# Fitting a nanobody to 5-formyltetrahydrofolate cyclo-ligase

This site on bacterial 5-formyltetrahydrofolate cyclo-ligase mixes charged side chains with nonpolar patches across helices, strands and loops. A binder has to cover the greasy parts without leaving buried polar groups short of partners. All structures here are computer models, and every effect on binding is predicted from them rather than measured.

Target sequence: MDEVREKKQEIRSEISSFFKSLDSDVLAANTHIIENRLFEFANFLESKIVMLYVNAENEVATDNIIKRAYEYSKIVVLPAFDAAKATMKLMKVDNPDKDLIAGSRGFLEPNPAKCKPVPVDCIDIAIVPGVAMDEKGGRVGSGDGYYDRIIPDLPMTTRKVGLVFEGQLIPQVPMESHDKHVDIIITEKRVIYKI

Starting nanobody: QVQLVESGGGSVQAGGSLRLSCAASGQSFSRYAMGWFRQAPGKEREGVAALKWYSGEKYYADSVKGRFTVSLDNAKNTVYLQMNSLKPEDTALYYCAAGAIILGDPLPPDNYAYWGQGTQVTVSA

Predicted structure:
Amino acid sequence: MDEVREKKQEIRSEISSFFKSLDSDVLAANTHIIENRLFEFANFLESKIVMLYVNAENEVATDNIIKRAYEYSKIVVLPAFDAAKATMKLMKVDNPDKDLIAGSRGFLEPNPAKCKPVPVDCIDIAIVPGVAMDEKGGRVGSGDGYYDRIIPDLPMTTRKVGLVFEGQLIPQVPMESHDKHVDIIITEKRVIYKI
Amino acid sequence: QVQLVESGGGSVQAGGSLRLSCAASGQSFSRYAMGWFRQAPGKEREGVAALKWYSGEKYYADSVKGRFTVSLDNAKNTVYLQMNSLKPEDTALYYCAAGAIILGDPLPPDNYAYWGQGTQVTVSA
């Protein structure tokens, strides 16, 4: 347990260095390619109710993905963390310019005063972040456990698509019993299926 | 504490170039948009250029597109504004600003929480 957490922290440090080394034009180009691959991915195009994320440090940015999802008439669902109860809620966001507030640790989250909850079994597809992933669907998160709390509640039939740059793929993610897998990975170079 | 410190302003003749720098410190800005704004005497503050640190995406006001380039040096935590083909109309006090993850247009000043003190750019005919 402690050894796995220490190895994950080493991975987070290595990925932070990877991001610091990226030229901003390369970062923008690769982010755009991932965006286009997602909107060309048939399962995502056909999905109506989509779970997305607002990126944290060292994650693929989703601000343009969120905006394009509305242009494609998708129902956008974002997670909100209830720090008092240590639980996650999925919330429908109709107006991202007005319906988000700073959550704990400064992440933008749905404002519970403006957004309605959505049952997890309504989610057609989930787009999930990662600091690192492997080709078997292992995932290292930002270390706050944010998505580790919601991914297990999603239906087994709901596709879980990870977004990472190719440089965030590692040979093998250290695993704990609570860790969850993604089903599909999209990078700027390829889509990895059948995980 | 957060600090944004602009430098590189000065006087230049029309057609000249200047490069502004904004040194950012006090926290990580990897989830921020960084914006350059300007205010001429008697006018409202307006967005000139912005860069989303987290995606690398760049934005420019129509009046400067093709002449100005915003860029980032991650190692130095510094954002630059390269200003070429300067015109007298570019004369203003130029500000650097930072706003946490801006989902909308980053050129309006509305969502920027941190501001520098500004650096003067004067372009003579």
């Amino acid at each position: 347990m402690d050894e796995v957490r220490e190895k994950k922290q080493e991975i987070r440090s290595e990925i932070s260095s990877f991001f610091k080394s990226l030229d901003s034009d390369v970062l923008a180009a690769n982010t755009h390619i991932i965006e286009n691959r997602l909107f060309e991915f048939a399962n995502f195009l056909e999905s109506k109710i989509v779970m997305l994320y607002v990126n944290a440090e060292n994650e693929v940015a989703t601000d343009n993905i969120i905006k394009r999802a509305y242009e494609y008439s998708k129902i956008v669902v974002l997670p909100a963390f209830d720090a008092a109860k240590a639980t996650m809620k999925l919330m429908k966001v109709d107006n991202p310019d007005k319906d988000l507030i700073a959550g704990s640790r400064g992440f933008l989250e749905p404002n519970p005063a403006k957004c309605k909850p959505v049952p997890v079994d309504c989610i057609d597809i989930a787009i999930v972040p990662g600091v690192a992933m492997d080709e078997k669907g292992g995932r290292v998160g930002s270390g706050d456990g944010y998505y580790d709390r919601i991914i297990p509640d999603l239906p087994m039939t709901t596709r879980k698509v990870g977004l990472v740059f190719e440089g965030q793929l590692i040979p093998q993610v250290p695993m704990e019993s609570h860790d969850k897998h993604v089903d599909i990975i999209i990078t700027e170079k390829r889509v990895i299926y059948k995980i | 504490q957060v600090q944004l410190v602009e430098s590189g302003g000065g006087s230049v003749q029309a057609g000249g170039s200047l490069r502004l720098s904004c040194a950012a410190s006090g926290q990580s800005f990897s989830r921020y948009a960084m914006g350059w704004f300007r205010q001429a005497p008697g006018k409202e503050r307006e967005g000139v250029a912005a860069l989303k640190w987290y995606s690398g995406e760049k934005y420019y006001a129509d009046s400067v597109k093709g002449r100005f380039t915003v860029s980032l040096d991650n190692a130095k935590n510094t954002v630059y504004l390269q200003m070429n083909s300067l015109k007298p109309e570019d004369t203003a006090l130029y500000y650097c600003a930072a706003g946490a993850i801006i989902l909308g247009d980053p050129l309006p000043p509305d969502n920027y929480a941190y501001w520098g003190q500004g650096t003067q750019v004067t372009v003579s005919a």

Numbering is sequential along each chain and follows no antibody scheme. Residues belong to the binder unless marked as the target's. Each variant is built on the best design so far, the incumbent, and compared with it.

## Contacts across the binding loops

Problem: What do Ser55Leu in CDR2 and Ile101Phe in CDR3 do together?

Solution: The variant scores far below the starting design. Ser55 shares a backbone hydrogen bond with target Ala28, and Ile101 rests against target Val54 and Leu108. Larger side chains may crowd either spot, but the variant has no reliable pose to confirm this.

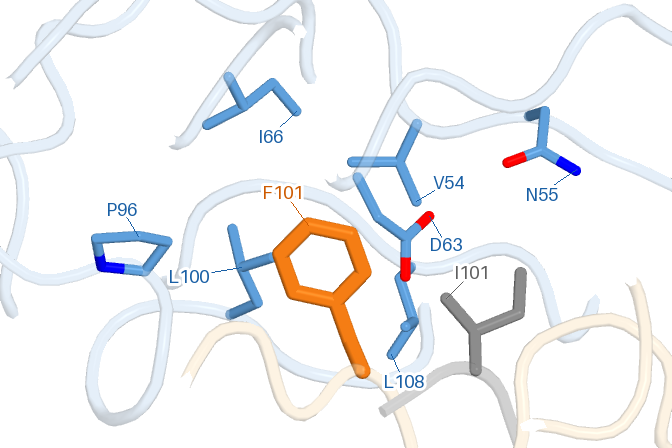
Ile101Phe is shown with the old side chain in gray, the new one in orange, and target residues including Val54 and Leu108 in blue. Throughout, dashed lines are the polar contacts of just the one model drawn; some don't hold up in repeat predictions, and the text doesn't count them.

Problem: How does CDR2 respond to Tyr54Phe and Lys58Arg?

Solution: Predicted affinity is far lower. Tyr54 lies against target Ala61 and Asp63, while Lys58 forms a salt bridge with target Asp25. The substitutions preserve the ring and the positive charge, yet the variant cannot be placed with confidence, leaving the loss unexplained.

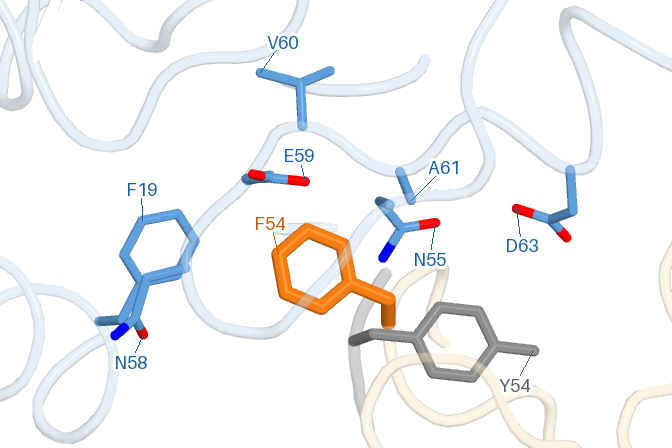
Tyr54Phe appears among target residues including Asn55, Ala61 and Asp63.

Problem: What if Lys58Arg is paired with Gly56Ser, also in CDR2?

Solution: This variant is predicted to bind far more weakly. Gly56 only grazes target Ser24, Leu27 and Ala28, and no dependable pose emerges after the change. Serine may not fit, or arginine may disturb the salt bridge to target Asp25.

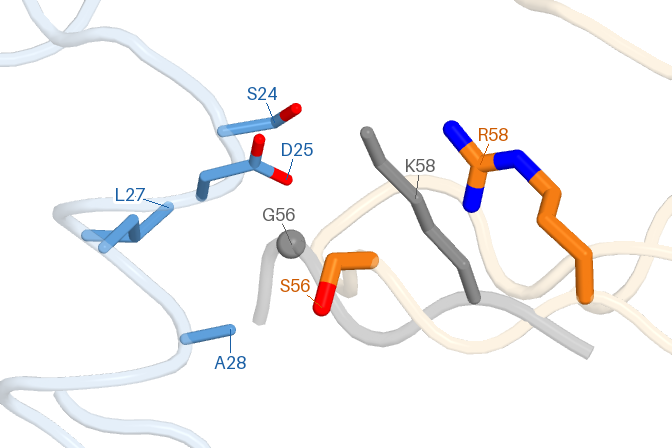
Gly56Ser and Lys58Arg are shown with target Ser24, Asp25, Leu27 and Ala28.

Problem: How do Ser28Arg in CDR1 and Leu51Phe in CDR2 fare?

Solution: They score far below the incumbent. Ser28 hydrogen-bonds to target Glu57, and Leu51 brushes target Ser24. Arginine could in principle pair with that glutamate, but the modelled complex is too uncertain to show either new residue's contacts.

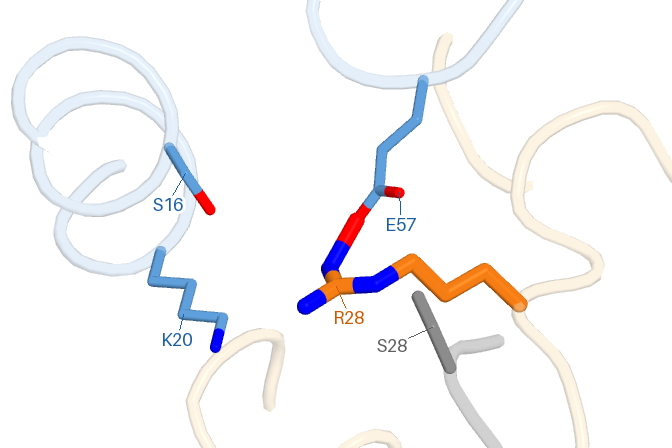
Ser28Arg is drawn with target Ser16, Lys20 and Glu57.

Problem: What follows from Ser28Gln in CDR1 with Tyr59Trp in CDR2?

Solution: Predicted binding is much weaker, so the starting design remains the incumbent. Glutamine lengthens the side chain that bonds to target Glu57, and tryptophan enlarges a ring that just reaches target Asn64. Without a trustworthy pose, neither can be singled out.

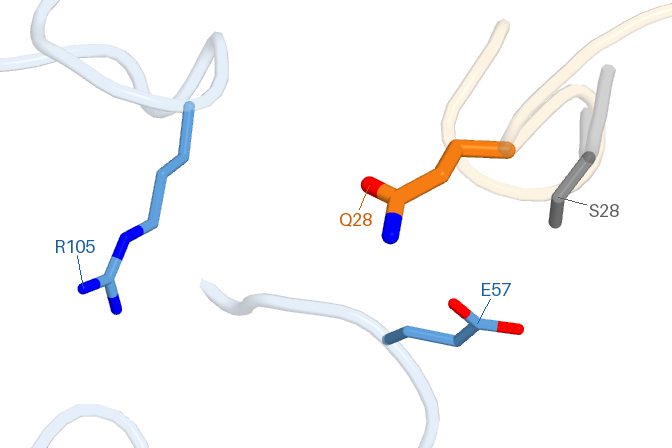
Ser28Gln is laid onto the earlier design's pose, with target Glu57 and Arg105.

## The helical face and the strand patch

Problem: What is the effect of Trp53Ile and Glu57Asp in CDR2?

Solution: The variant scores above the incumbent and replaces it. Ile53, like the tryptophan, only skims target Leu27. Asp57 keeps the hydrogen bond to target Asn64 and remains near the like charge of target Asp63.

The pose shifts, however. Phe29 now meets target Gly106, while Tyr32 gains packing with target Val54 and a hydrogen bond to the backbone of target Asn55. Ser30, Arg31 and Tyr54 lose their packing with target Glu57, Ala56 and Ala61, respectively. The smaller side chains may let the nanobody settle better overall.

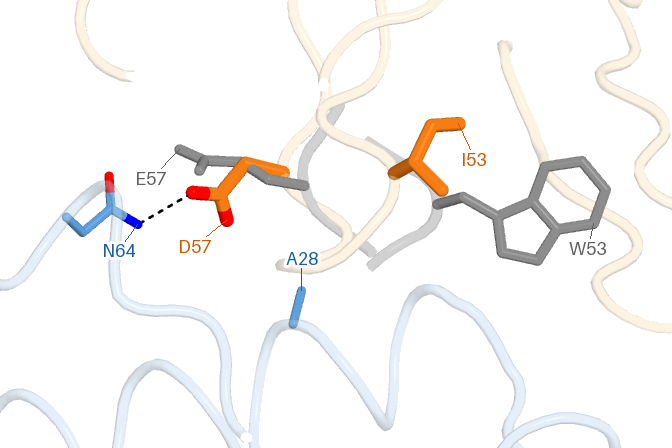
Glu57Asp and Trp53Ile are shown with target Ala28 and Asn64.

Problem: How do Lys52His and Gly56Trp in CDR2 compare with this incumbent?

Solution: Predicted affinity is far lower. The salt bridge from Lys52 to target Asp63 becomes a hydrogen bond from histidine, which is usually neutral. Trp56 covers target Ser24, Leu27 and Ala28, but Ser55 loses its backbone bond to target Ala28, and framework Asn74 leaves target Lys20. The added bulk may push the loop off the helix.

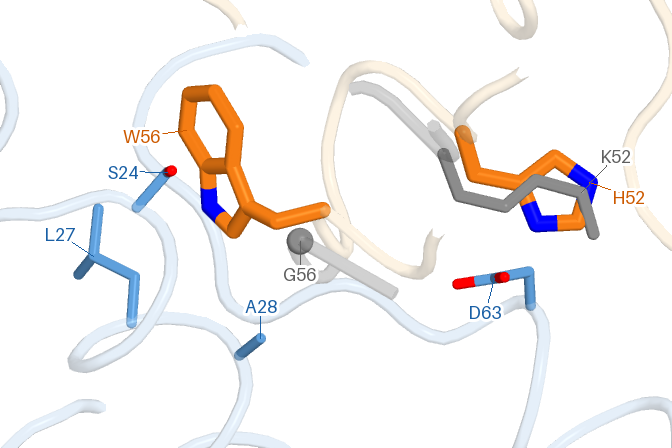
Gly56Trp and Lys52His appear with target Ser24, Leu27, Ala28 and Asp63.

Problem: What happens with Phe29Met in CDR1 and Ile101Thr in CDR3?

Solution: The variant scores about level with the incumbent and is not kept. Phe29 lies against target Ala102, Gly106 and Phe107, whereas Met29 finds no lasting partner. Position 101 trades a faint touch on target Asp97 for packing with target Val54. As the pose shifts, Tyr32 loses contacts while Ser30 and Arg31 gain them, so the changes may cancel.

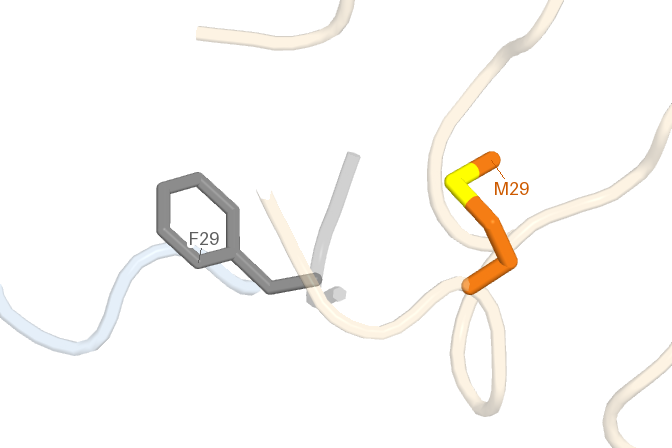
Phe29Met is shown with the old binder laid onto the new pose and no target residue near enough to draw.

Problem: What do the CDR2 substitutions Lys52Tyr and Gly56Tyr bring?

Solution: The design is predicted to bind far more weakly. Tyr52 touches target Asp63 but cannot balance its charge, and Tyr56 leans on target Ser24 and Leu27. Ser55 again loses its backbone bond, and Asn74 its packing. New contacts from Asp57 and Ile102 apparently fail to compensate.

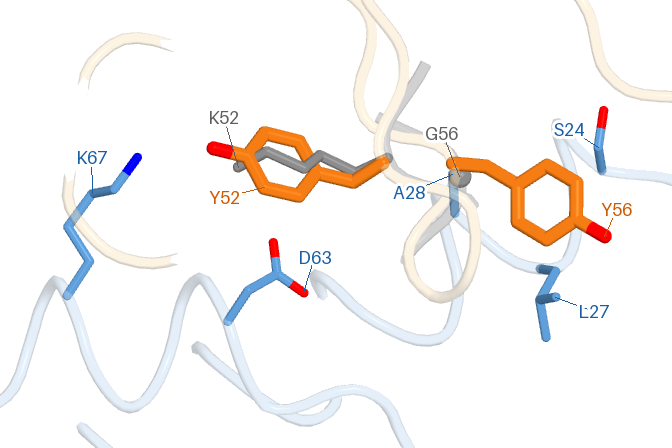
Gly56Tyr and Lys52Tyr are drawn with target residues including Ser24, Leu27 and Asp63.

Problem: Where do Phe29Gly in CDR1 and Asp110Glu in CDR3 leave the design?

Solution: Predicted affinity is higher, and both are carried forward. Glycine gives up the ring's packing and only grazes target Gly106 and Phe107. Neither acid at position 110 has a steady target partner. The contacts do not explain the gain, although glycine might let CDR1 adopt a more comfortable shape.

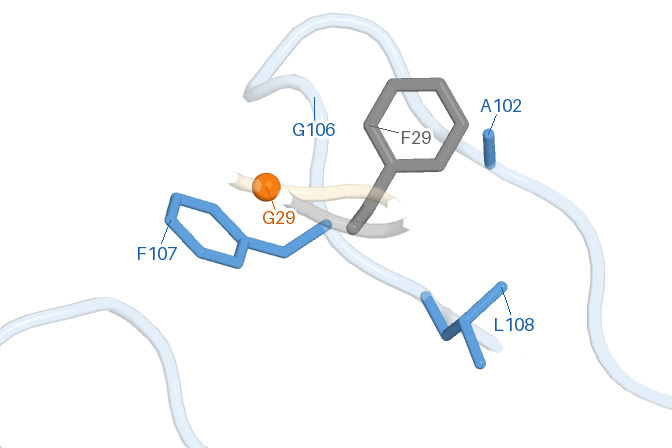
Phe29Gly is shown with target Ala102, Gly106, Phe107 and Leu108.

Problem: How do Gly56Leu in CDR2 and Ala100Val in CDR3 perform?

Solution: The variant scores below the incumbent. Val100 sits against target Leu108 as alanine does, and Leu56 presses on target Ser24. Tyr32 and Ser55 gain contacts with target Asp63, but Ser55 loses its backbone bond, and Lys58 loses its links to target Ser24 and Asp25. A side chain at 56 again seems to displace its neighbours.

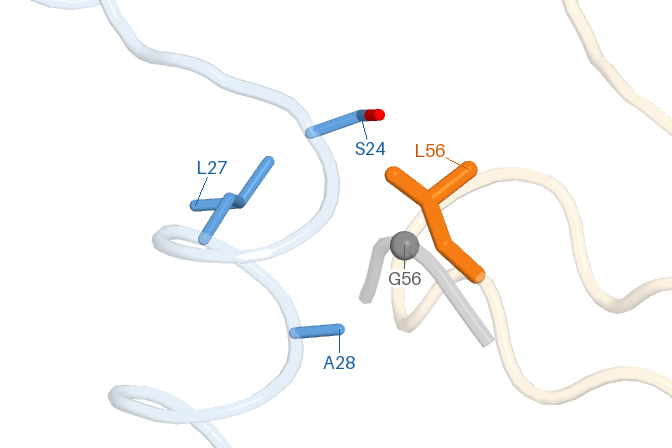
Gly56Leu appears with target Ser24, Leu27 and Ala28.

Problem: What results from Gly29Ile in CDR1 and Gly56Lys in CDR2?

Solution: Much weaker binding is predicted. Both glycines make only glancing contact, with the target's strand patch and helix respectively, and the variant has no credible pose. Crowding or lost backbone freedom is plausible, though position 29 holds larger residues in earlier designs.

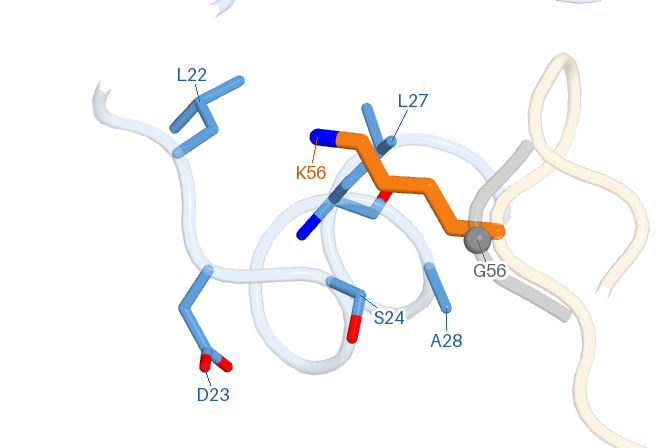
Gly56Lys is laid onto the earlier design's pose, with target residues including Ser24, Leu27 and Ala28.

## Around target Val54 and Asp63

Problem: How does CDR3 respond to Ala100Pro and Ile102Leu?

Solution: The variant is predicted to bind more tightly and becomes the incumbent. Pro100 retains the contact with target Leu108. Ile102 packs against target Asp63 and Leu108 and makes a backbone hydrogen bond to target Asp97; Leu102 instead lies against target Val54 and Asp63. Gly104 also loses its backbone bond to target Asp97. Proline may stiffen the loop and leucine may suit the nonpolar patch, but their effects cannot be separated.

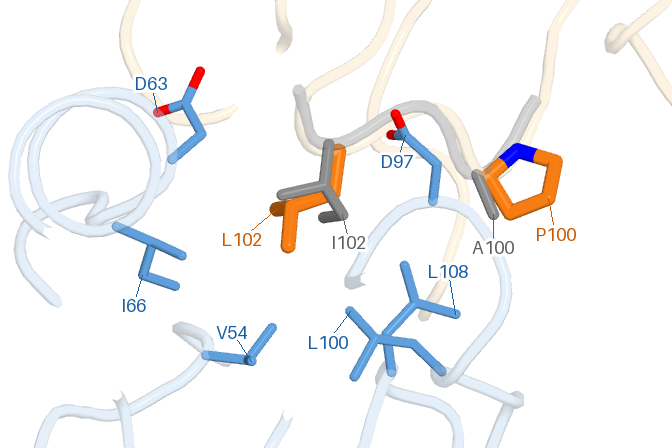
Ile102Leu and Ala100Pro are shown with target residues including Val54, Asp63, Asp97 and Leu108.

Problem: What do Lys52Tyr and Lys58Tyr do in CDR2?

Solution: They score far below the incumbent. The salt bridges to target Asp63 and Asp25 give way to faint contacts, and the hydrogen bond to target Ser24 disappears. Asn74 and Leu103 also lose contacts, although Ser55 gains a bond to target Asp63. Neutral rings appear to be poor replacements for lysines facing acids.

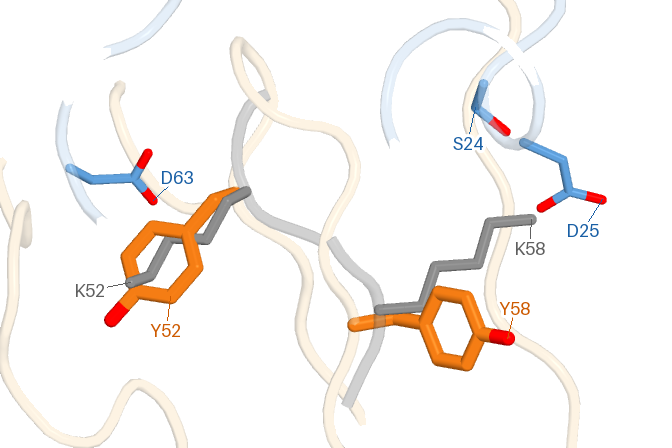
Lys58Tyr and Lys52Tyr are drawn with target Ser24, Asp25 and Asp63.

Problem: What comes of Tyr54Phe in CDR2 with Ala113Asp in CDR3?

Solution: Predicted affinity is essentially unchanged, and the incumbent stays. Tyr54 now rests on target Asn55 and Glu57, and phenylalanine keeps only the former. Position 113 has no steady target contact either way. The tyrosine hydroxyl seems to matter little in this pose.

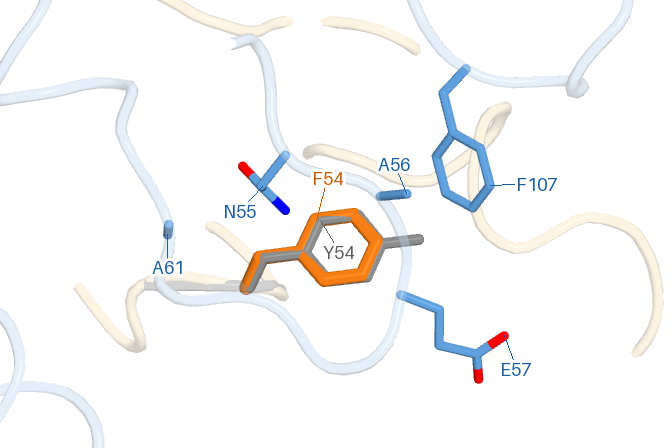
Tyr54Phe appears with target residues including Asn55, Glu57 and Ala61.

Problem: How do Lys52Arg and Ser55Trp in CDR2 fare?

Solution: The variant is predicted to bind more weakly. Arg52 preserves the salt bridge to target Asp63. Trp55 spreads over a broad surface and hydrogen-bonds to target Thr31 and His32, but the backbone bond to target Ala28 is gone. Asp57 escapes the like charge of target Asp63 while losing its bond to target Asn64. The extra packing seems not to repay the lost bonds.

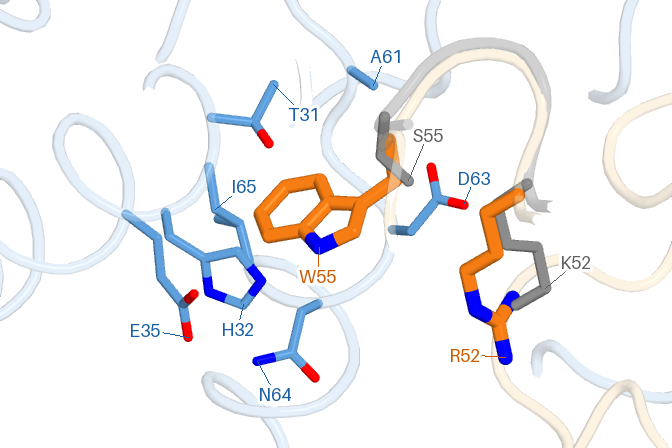
Ser55Trp and Lys52Arg are shown with target residues including Thr31, His32, Asp63 and Asn64.

## The whole interface

The best design carries Phe29Gly, Trp53Ile, Glu57Asp, Ala100Pro, Ile102Leu and Asp110Glu, and its predicted affinity is far higher than that of the starting nanobody. These substitutions arrive in pairs, so none earns the credit alone.

Final nanobody: QVQLVESGGGSVQAGGSLRLSCAASGQSGSRYAMGWFRQAPGKEREGVAALKIYSGDKYYADSVKGRFTVSLDNAKNTVYLQMNSLKPEDTALYYCAAGPILLGDPLPPENYAYWGQGTQVTVSA

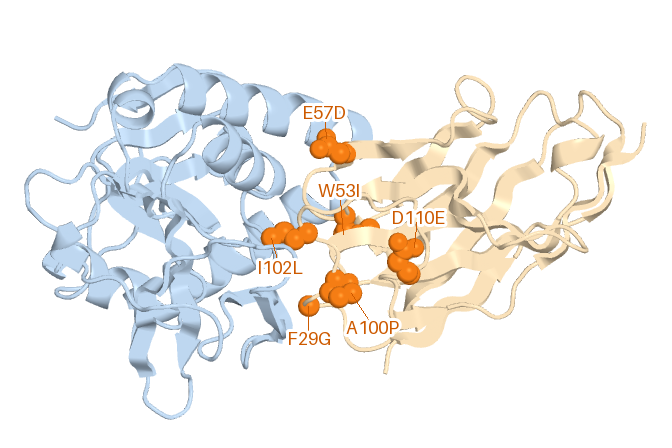
The final complex has the target in pale blue, the binder in pale orange, and side chains that differ from the start as orange spheres.

In CDR2, the predictions favor positive charges at 52 and 58, facing target Asp63 and Asp25, with lysine the best-supported choice at both. They also favor a compact turn of Ser55 and Gly56, which keeps the backbone bond to target Ala28. Beside it, Asp57 hydrogen-bonds to target His32 and Asn64, while either tyrosine or phenylalanine appears to serve at 54.

In CDR3, the favored side chains are nonpolar and of moderate size: Pro100 on target Leu108, Leu102 on target Val54 and Asp63, and Leu103 on target Asp63, Ile66, Lys67 and Pro96. In CDR1, Tyr32 combines aromatic packing with hydrogen bonds to the target's backbone. Ser30 and framework Asn74 bond to the backbone of target Gly106 and Phe19, respectively.

The predictions argue against neutralizing the CDR2 lysines or adding bulk at 55 and 56. Every variant that does so scores below its incumbent, even when the new side chain touches more of the target.